Biochemist: What surface does this nanobody cover on its target, a polymerase nucleotidyl transferase domain-containing protein?

The target sequence is MIKPKKIKVIIKRISEKIQREYRPQKIILFGSYAWGKPGRYSDIDLFIIKKTKARHIDRSIEIRKILTKENGMVGLDPIVYTPDETDHRLRIGDDFIRKIMAKGMVLYG

The starting nanobody is QVQLQESGGGLVQAGGSLRLSCAASGSTSNIDLMGWYRQAPGKQREFVAISTSNLRYYAGSVKGRFTISRDNAKNTVYLQMNSLEPEDTAVYYCNVLDGDDSYWGQGTQVTVSA

Folding the sequences together gives this model.
Amino acid sequence: MIKPKKIKVIIKRISEKIQREYRPQKIILFGSYAWGKPGRYSDIDLFIIKKTKARHIDRSIEIRKILTKENGMVGLDPIVYTPDETDHRLRIGDDFIRKIMAKGMVLYG
Amino acid sequence: QVQLQESGGGLVQAGGSLRLSCAASGSTSNIDLMGWYRQAPGKQREFVAISTSNLRYYAGSVKGRFTISRDNAKNTVYLQMNSLEPEDTAVYYCNVLDGDDSYWGQGTQVTVSA
Repeated sequence: MIKPKKIKVIIKRISEKIQREYRPQKIILFGSYAWGKPGRYSDIDLFIIKKTKARHIDRSIEIRKILTKENGMVGLDPIVYTPDETDHRLRIGDDFIRKIMAKGMVLYG
Repeated sequence: QVQLQESGGGLVQAGGSLRLSCAASGSTSNIDLMGWYRQAPGKQREFVAISTSNLRYYAGSVKGRFTISRDNAKNTVYLQMNSLEPEDTAVYYCNVLDGDDSYWGQGTQVTVSA
């Protein structure tokens, strides 16, 4: 398990690089590092709201490319929705998105 | 069991303002998210705004005109609606997430006349 203070520094660096190079509207940390008990191999789970026409798979690829140097030995699991996709998920009552909004840690936006 | 009481709806002219309130009562110790949805006649219900301890998030159609706020001591959420237009006419519903359980109010009518 990565020490809590070290993981906070890594998450901060990742967030800042995404802000600078991807320019999203919002970044929210969720999952074990936000509300759970992270294990030795837990991924950093990020929910990112970005206005884009790119397909879902291409968004994830772009984030991973941006973070190649910052990714280091910590796993990263980015999910990128557009504002419209986020609004739709909230409209239909998606429990996953609602939990992220309720209990996630806002890193940017 | 959470009970929701909405208030503040009514008839207003275009360009005007209204403030909606939703008070939550009952077993309210774990309210994580409070928010507003709306449904116009013949349309699907749509998301308006949510408030959590960490964020406030708005639908694109109301951003800049509506403001959600929350009084945690009273377990009450507010929706300040400014620059109202006829397309904002709808029944507005309060929604609460308390742990894994979602609760809905009965709705309050907002009518915006030209």

Structural biologist: It covers a mostly helical patch, where the target's hydrophobic Leu90, Met101, Ala102 and Val106 lie among the charged Asp87, Arg91 and Arg98. The nanobody meets it mainly with its CDR2 loop and framework. Numbering runs sequentially along each chain, without an antibody scheme. All the structures and binding effects we discuss are computed, not measured.

Biochemist: Start with Ser102→Thr in the binder. Does it damage binding?

Structural biologist: It doesn't; predicted binding is stable. Both small hydroxyl side chains only graze target Arg98 from this CDR3 position, so the extra methyl seems to add little. The starting design stays.

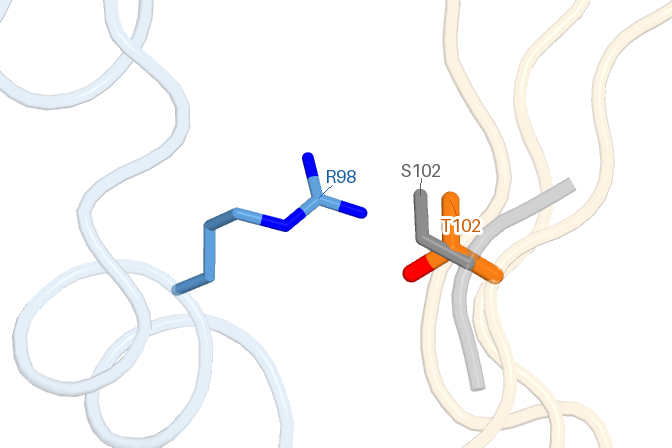
Ser102→Thr beside target Arg98, with the old side chain gray, the new one orange and the target blue. The close-ups each come from a single predicted structure, whose polar contacts are dashed; the text follows the consensus of the predictions, so the two can differ.

Biochemist: Could Tyr58→Ile/Asp100→Glu/Ser102→Asp give the binder a tighter hold?

Structural biologist: Yes, a far tighter predicted hold, making this the best design so far. Binder Asp102 forms a salt bridge with target Arg98. Binder Ile58 in CDR2 and Glu100 in CDR3 make no lasting contact, and Leu33 stops resting against target Ala102. The charge pair is the likeliest explanation, though this candidate cannot separate the three edits. All carry forward.

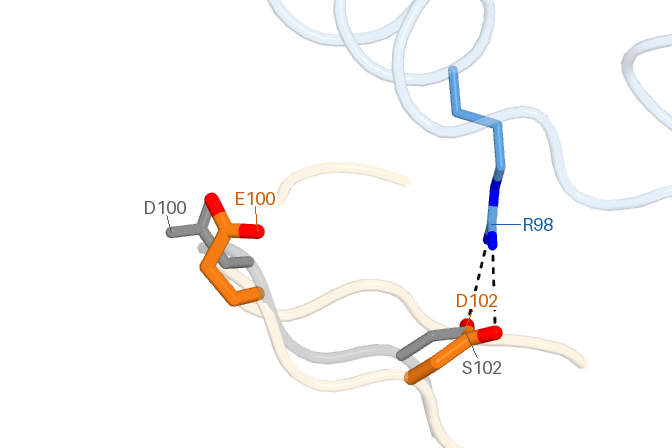
Ser102→Asp and Asp100→Glu, with target Arg98.

Biochemist: What verdict would you give Leu55→Pro?

Structural biologist: Very unfavourable; predicted binding drops sharply. In CDR2, leucine nestles against target Met101 and Val106. With proline, the nanobody docks differently and this position meets target Asp77. Proline probably both removes hydrophobic reach and constrains the loop.

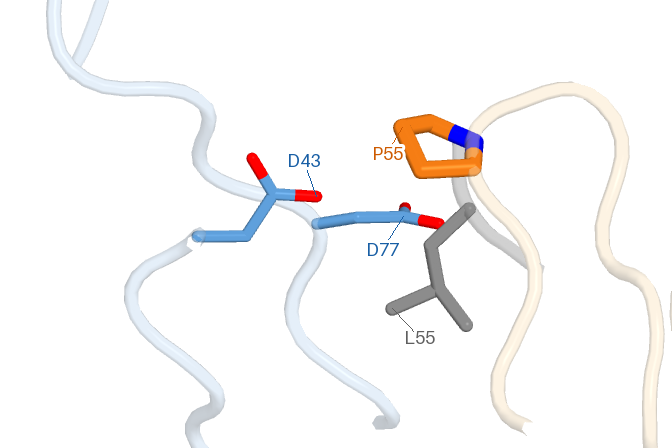
Leu55→Pro with target Asp43 and Asp77, the old binder laid onto the new pose.

Biochemist: Consider Thr28→Ile. Does it raise, lower or preserve binding?

Structural biologist: It roughly preserves it, in the prediction. Neither residue at this CDR1 position keeps contact with the target, so the added hydrophobic surface presumably has nothing to cover.

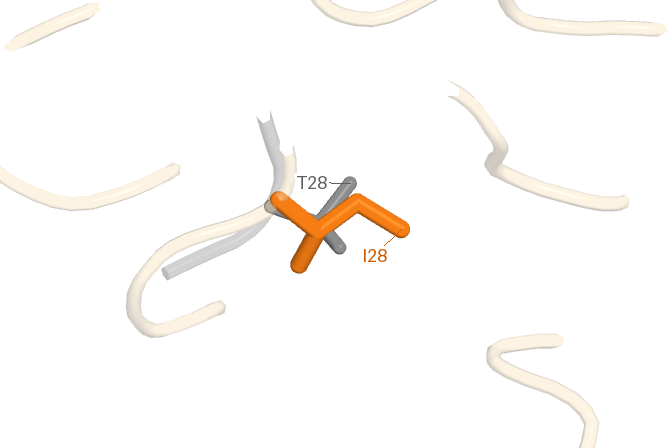
Thr28→Ile, with no target residue near enough to draw.

Biochemist: Assess whether Arg56→Asn damages binding.

Structural biologist: It doesn't; predicted binding improves, and the edit joins the best design so far. Both residues merely brush target Lys26 from CDR2, so contacts don't explain the gain. Removing a positive charge near that lysine may ease repulsion.

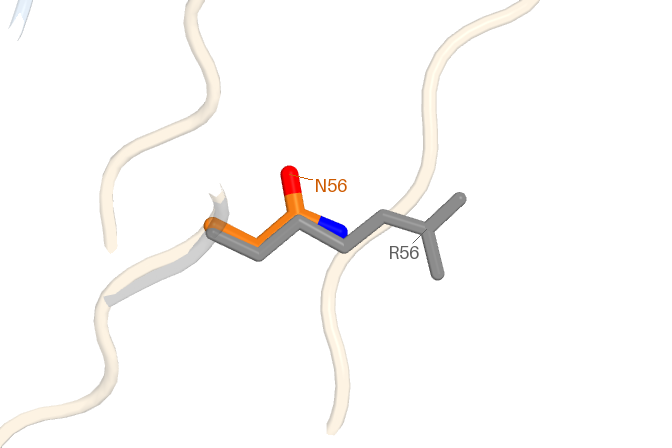
Arg56→Asn, with no target residue near enough to draw.

Biochemist: Could Tyr57→His/Ile58→Leu/Asp102→Asn tighten the hold?

Structural biologist: No, the predicted hold is far looser, with no reliable docking arrangement. Binder Tyr57, in CDR2, ordinarily lies against target Ile49, Thr86, Leu90 and Met101 and hydrogen-bonds to Asp87, which binder Ile58 only skims. Histidine is smaller, and asparagine lacks the charge that pairs with target Arg98. Either could matter, but the edits can't be judged separately here.

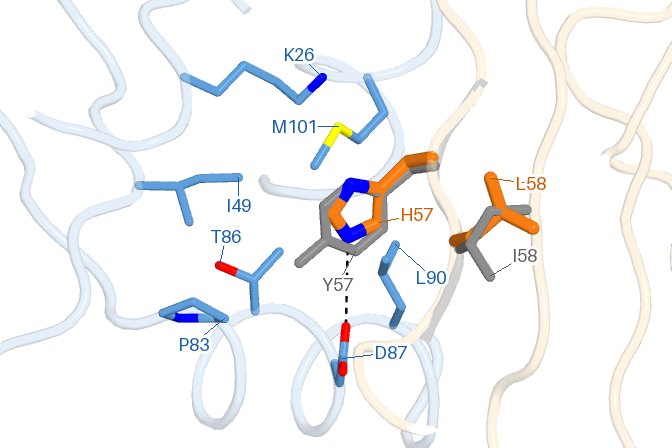
Tyr57→His and Ile58→Leu, with target residues including Ile49, Asp87, Leu90 and Met101.

Biochemist: What is your verdict on Asp102→Gly?

Structural biologist: Unfavourable; computed binding goes down. The salt bridge to target Arg98 disappears, and glycine offers nothing in its place. As a lone edit, this supports the idea that the aspartate contributes to the earlier three-edit gain.

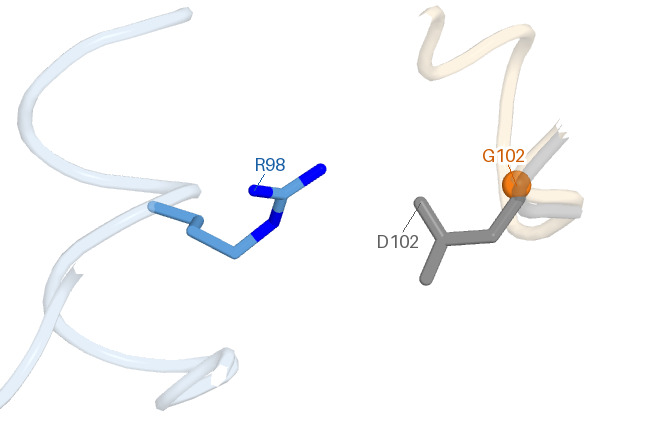
Asp102→Gly beside target Arg98.

Biochemist: Consider Tyr57→Arg. Does binding rise, fall or hold?

Structural biologist: It falls steeply in the prediction, and the binder's placement becomes uncertain. Arginine could in principle pair with target Asp87, but it probably cannot replace an aromatic ring lying across Ile49, Leu90 and Met101. Changing this tyrosine alone is enough for a large loss.

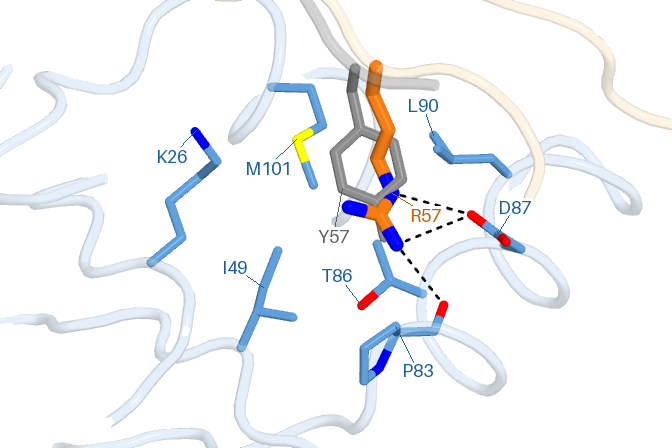
Tyr57→Arg, with target residues including Ile49, Asp87, Leu90 and Met101.

Biochemist: Assess whether Leu55→Phe damages binding.

Structural biologist: It does; predicted binding suffers badly. The ring keeps target Met101 and Val106 and adds Ile28, while binder Leu33 regains target Ala102. However, binder Thr52 loses its packing and backbone hydrogen bond with target Met101, and binder Asn54 its bond to the backbone of target Ala102. The extra bulk may unsettle CDR2.

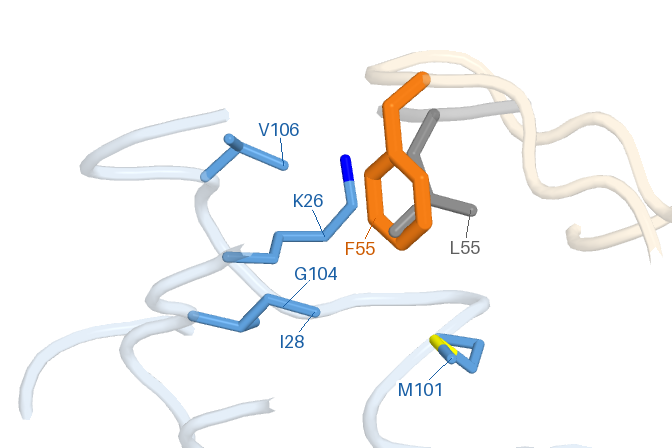
Leu55→Phe, with target residues including Ile28, Met101 and Val106.

Biochemist: Could Ala59→Tyr give a tighter hold?

Structural biologist: No, a much looser one is predicted. This CDR2 alanine hardly reaches target Asp87. Tyrosine presses against it, but the binder's framework Phe47 loses its own contact there, suggesting that the new ring crowds an existing fit.

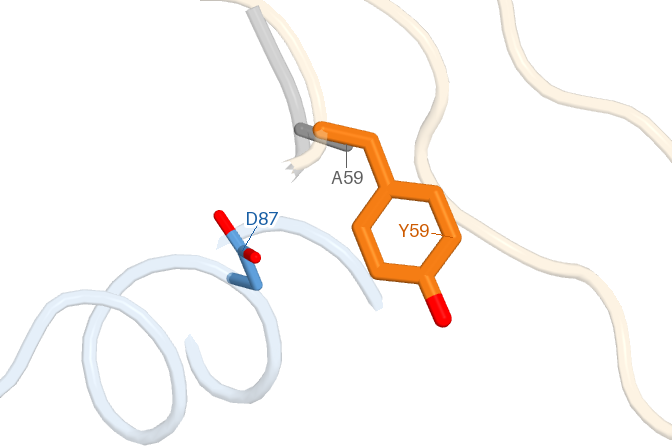
Ala59→Tyr beside target Asp87.

Biochemist: What verdict does Leu33→Ile get?

Structural biologist: Favourable; predicted binding goes up, and this becomes the best design so far. In CDR1, leucine only grazes target Arg98, whereas isoleucine sits against both Arg98 and Ala102. The two are the same size, so branching nearer the backbone probably fits this surface better.

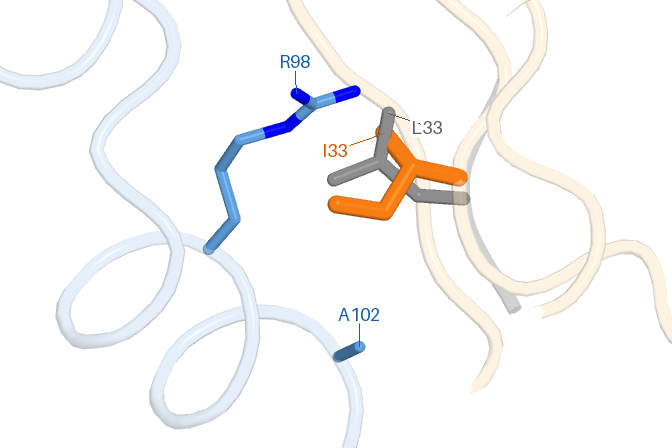
Leu33→Ile with target Arg98 and Ala102.

Biochemist: Consider Ile33→Glu/Tyr57→Ala/Asp102→Tyr. Does it raise, lower or preserve binding?

Structural biologist: It greatly lowers predicted binding, leaving no trustworthy pose. The candidate puts a charge where isoleucine meets target Arg98 and Ala102, strips away the ring covering Leu90 and Met101, and removes Arg98's salt-bridge partner. Each edit's share of the loss is unknown.

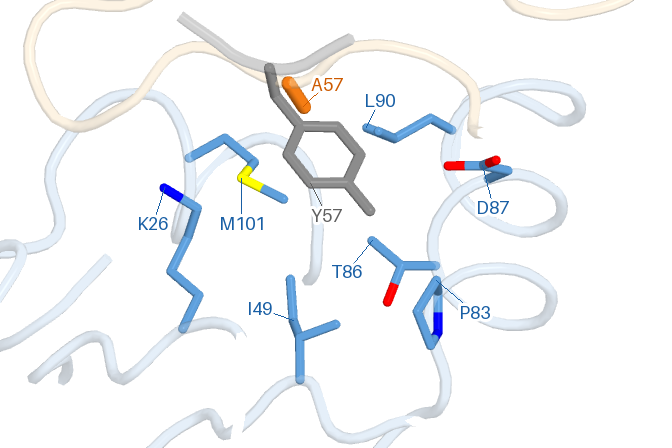
Tyr57→Ala laid onto the earlier design's pose, with target residues including Asp87, Leu90 and Met101.

Biochemist: Does Ile50→Leu/Thr52→Asn/Leu97→Trp damage binding?

Structural biologist: It does; modelled binding suffers. In CDR2, Leu50 keeps target Leu90 and Met101. Binder Asn52 adds a hydrogen bond to the backbone of target Ala102 but no longer packs against Met101. In CDR3, Trp97 extends beyond target Arg98 to Asp95 and Lys99. Meanwhile, binder Asn54 loses its bonds to the target backbone at Ala102 and Gly104. That may outweigh the additions, though no single edit can be blamed.

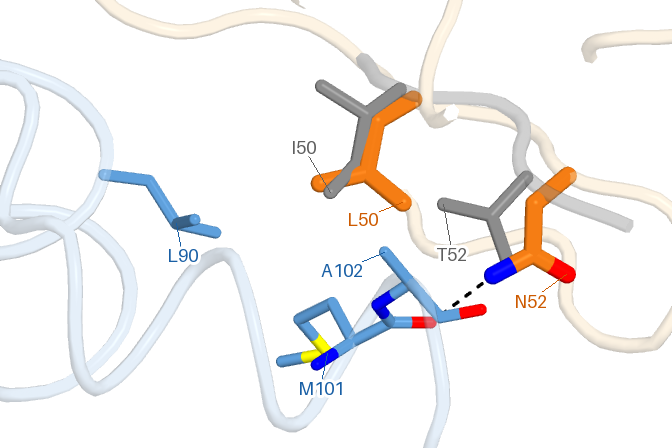
Thr52→Asn and Ile50→Leu, with target Leu90, Met101 and Ala102.

Biochemist: Could Ser53→Asn strengthen the hold?

Structural biologist: No, the predicted hold stays similar, and the edit is not kept. This CDR2 serine has only a glancing contact with target Ala102, and losing it apparently costs little.

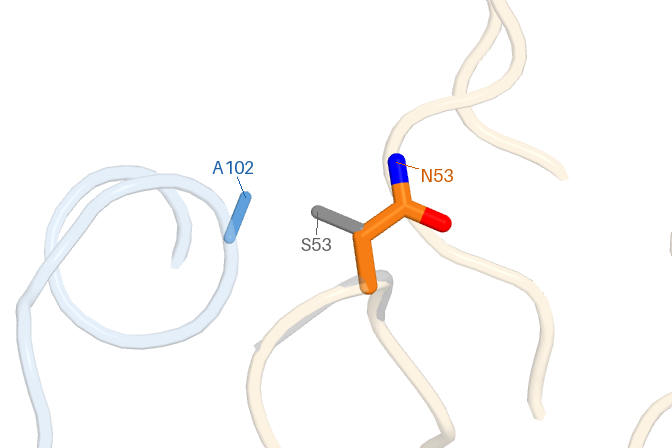
Ser53→Asn beside target Ala102.

Biochemist: How would you judge Asn30→Asp/Ile33→Leu/Asp102→Asn?

Structural biologist: Very unfavourable; predicted binding goes far down. Position 30 in CDR1 stays out of contact. Binder Leu33 keeps target Arg98 but misses Ala102, and binder Asn102 trades the salt bridge for a hydrogen bond. Target Arg98 also gains a bond from binder Tyr37 and loses contact with Leu97. Earlier single edits suggest that binder positions 33 and 102 both contribute.

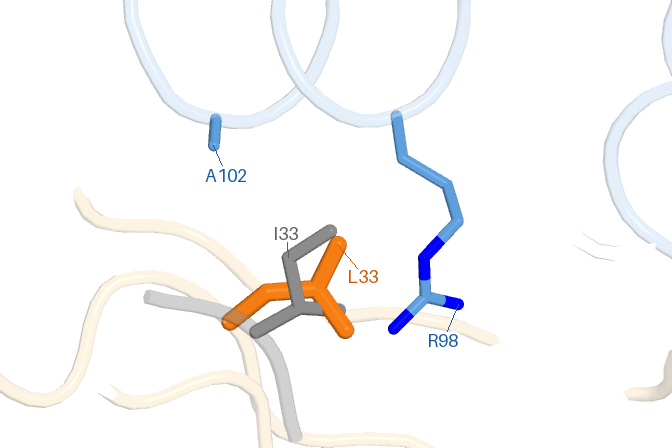
Ile33→Leu with target Arg98 and Ala102.

Biochemist: Consider Ile33→Phe. What happens to binding?

Structural biologist: It is predicted to fall sharply. Phenylalanine touches target Arg98 but, like leucine, misses Ala102. This spot seems to reward isoleucine's shape more than hydrophobic bulk.

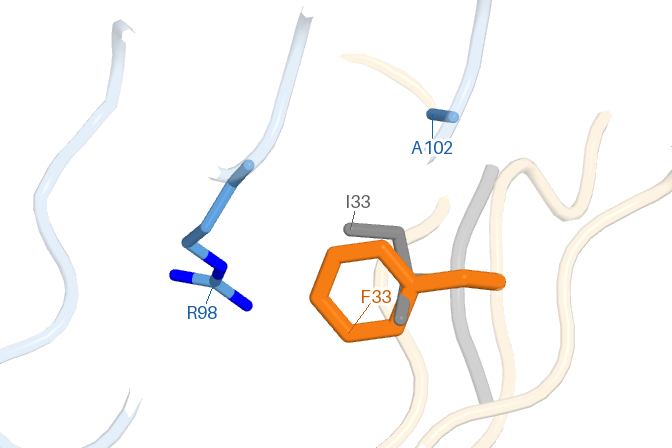
Ile33→Phe with target Arg98 and Ala102.

Biochemist: Assess whether Thr52→Tyr damages binding.

Structural biologist: It does; computed binding suffers severely, and no convincing pose emerges. Threonine tucks against target Met101 and Ala102, hydrogen-bonding to the Met101 backbone. Tyrosine carries its hydroxyl much farther out, on a ring that is probably too large for so close an approach.

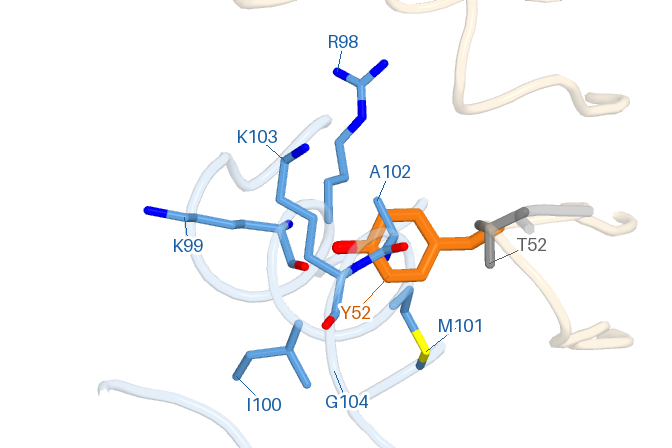
Thr52→Tyr laid onto the earlier design's pose, with target Arg98 through Gly104.

Biochemist: Could Leu55→Phe give a tighter hold with Ile33 in place?

Structural biologist: No, the predicted hold is again far looser. The ring adds target Ile28 to Met101 and Val106 as before, but now the lost contact is between binder Tyr37 and target Arg91. Broken CDR2 hydrogen bonds therefore cannot explain both results; a poorly accommodated ring might.

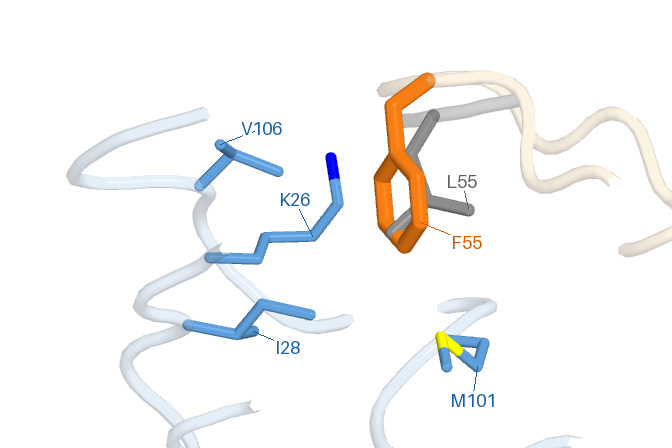
Leu55→Phe with target Lys26, Ile28, Met101 and Val106.

Biochemist: Which design is best overall?

Structural biologist: The one carrying Leu33→Ile/Arg56→Asn/Tyr58→Ile/Asp100→Glu/Ser102→Asp. It is predicted to bind far better than the start, with a confidently modelled interface.

Its sequence is QVQLQESGGGLVQAGGSLRLSCAASGSTSNIDIMGWYRQAPGKQREFVAISTSNLNYIAGSVKGRFTISRDNAKNTVYLQMNSLEPEDTAVYYCNVLDGEDDYWGQGTQVTVSA

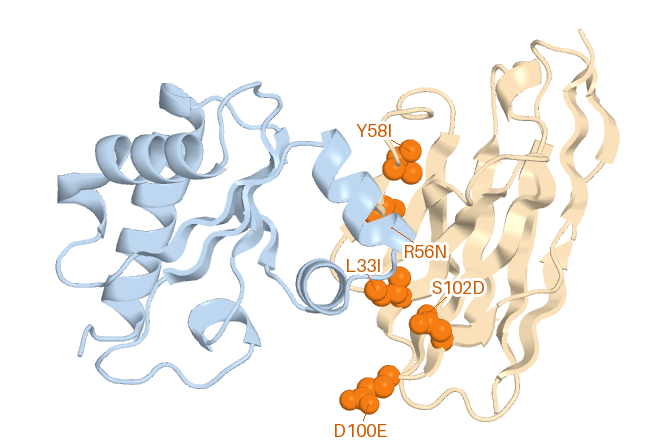
The final complex, target pale blue and binder pale orange, with side chains that differ from the start as orange spheres.

Biochemist: So what does this target want from a binder?

Structural biologist: The predictions favour a closely fitted CDR2: aromatic Tyr57 over target Leu90 and Met101 with a hydrogen bond to Asp87, aliphatic Leu55 against target Met101 and Val106, and small, polar Thr52 at the target backbone. Around target Arg98, they favour a negative charge at binder position 102 and isoleucine at 33. Neutral asparagine is preferred to arginine at 56.

Binder Asp32 pairs with target Lys103, and binder Tyr37, Phe47, Ile50, Asn54, Gly60 and Leu97 complete the modelled interface, though none is tested alone. The predictions argue against removing the binder's Tyr57 ring or Asp102 charge, against proline at 55, and against aromatic bulk at 33, 52, 55 or 59, even where it adds contacts.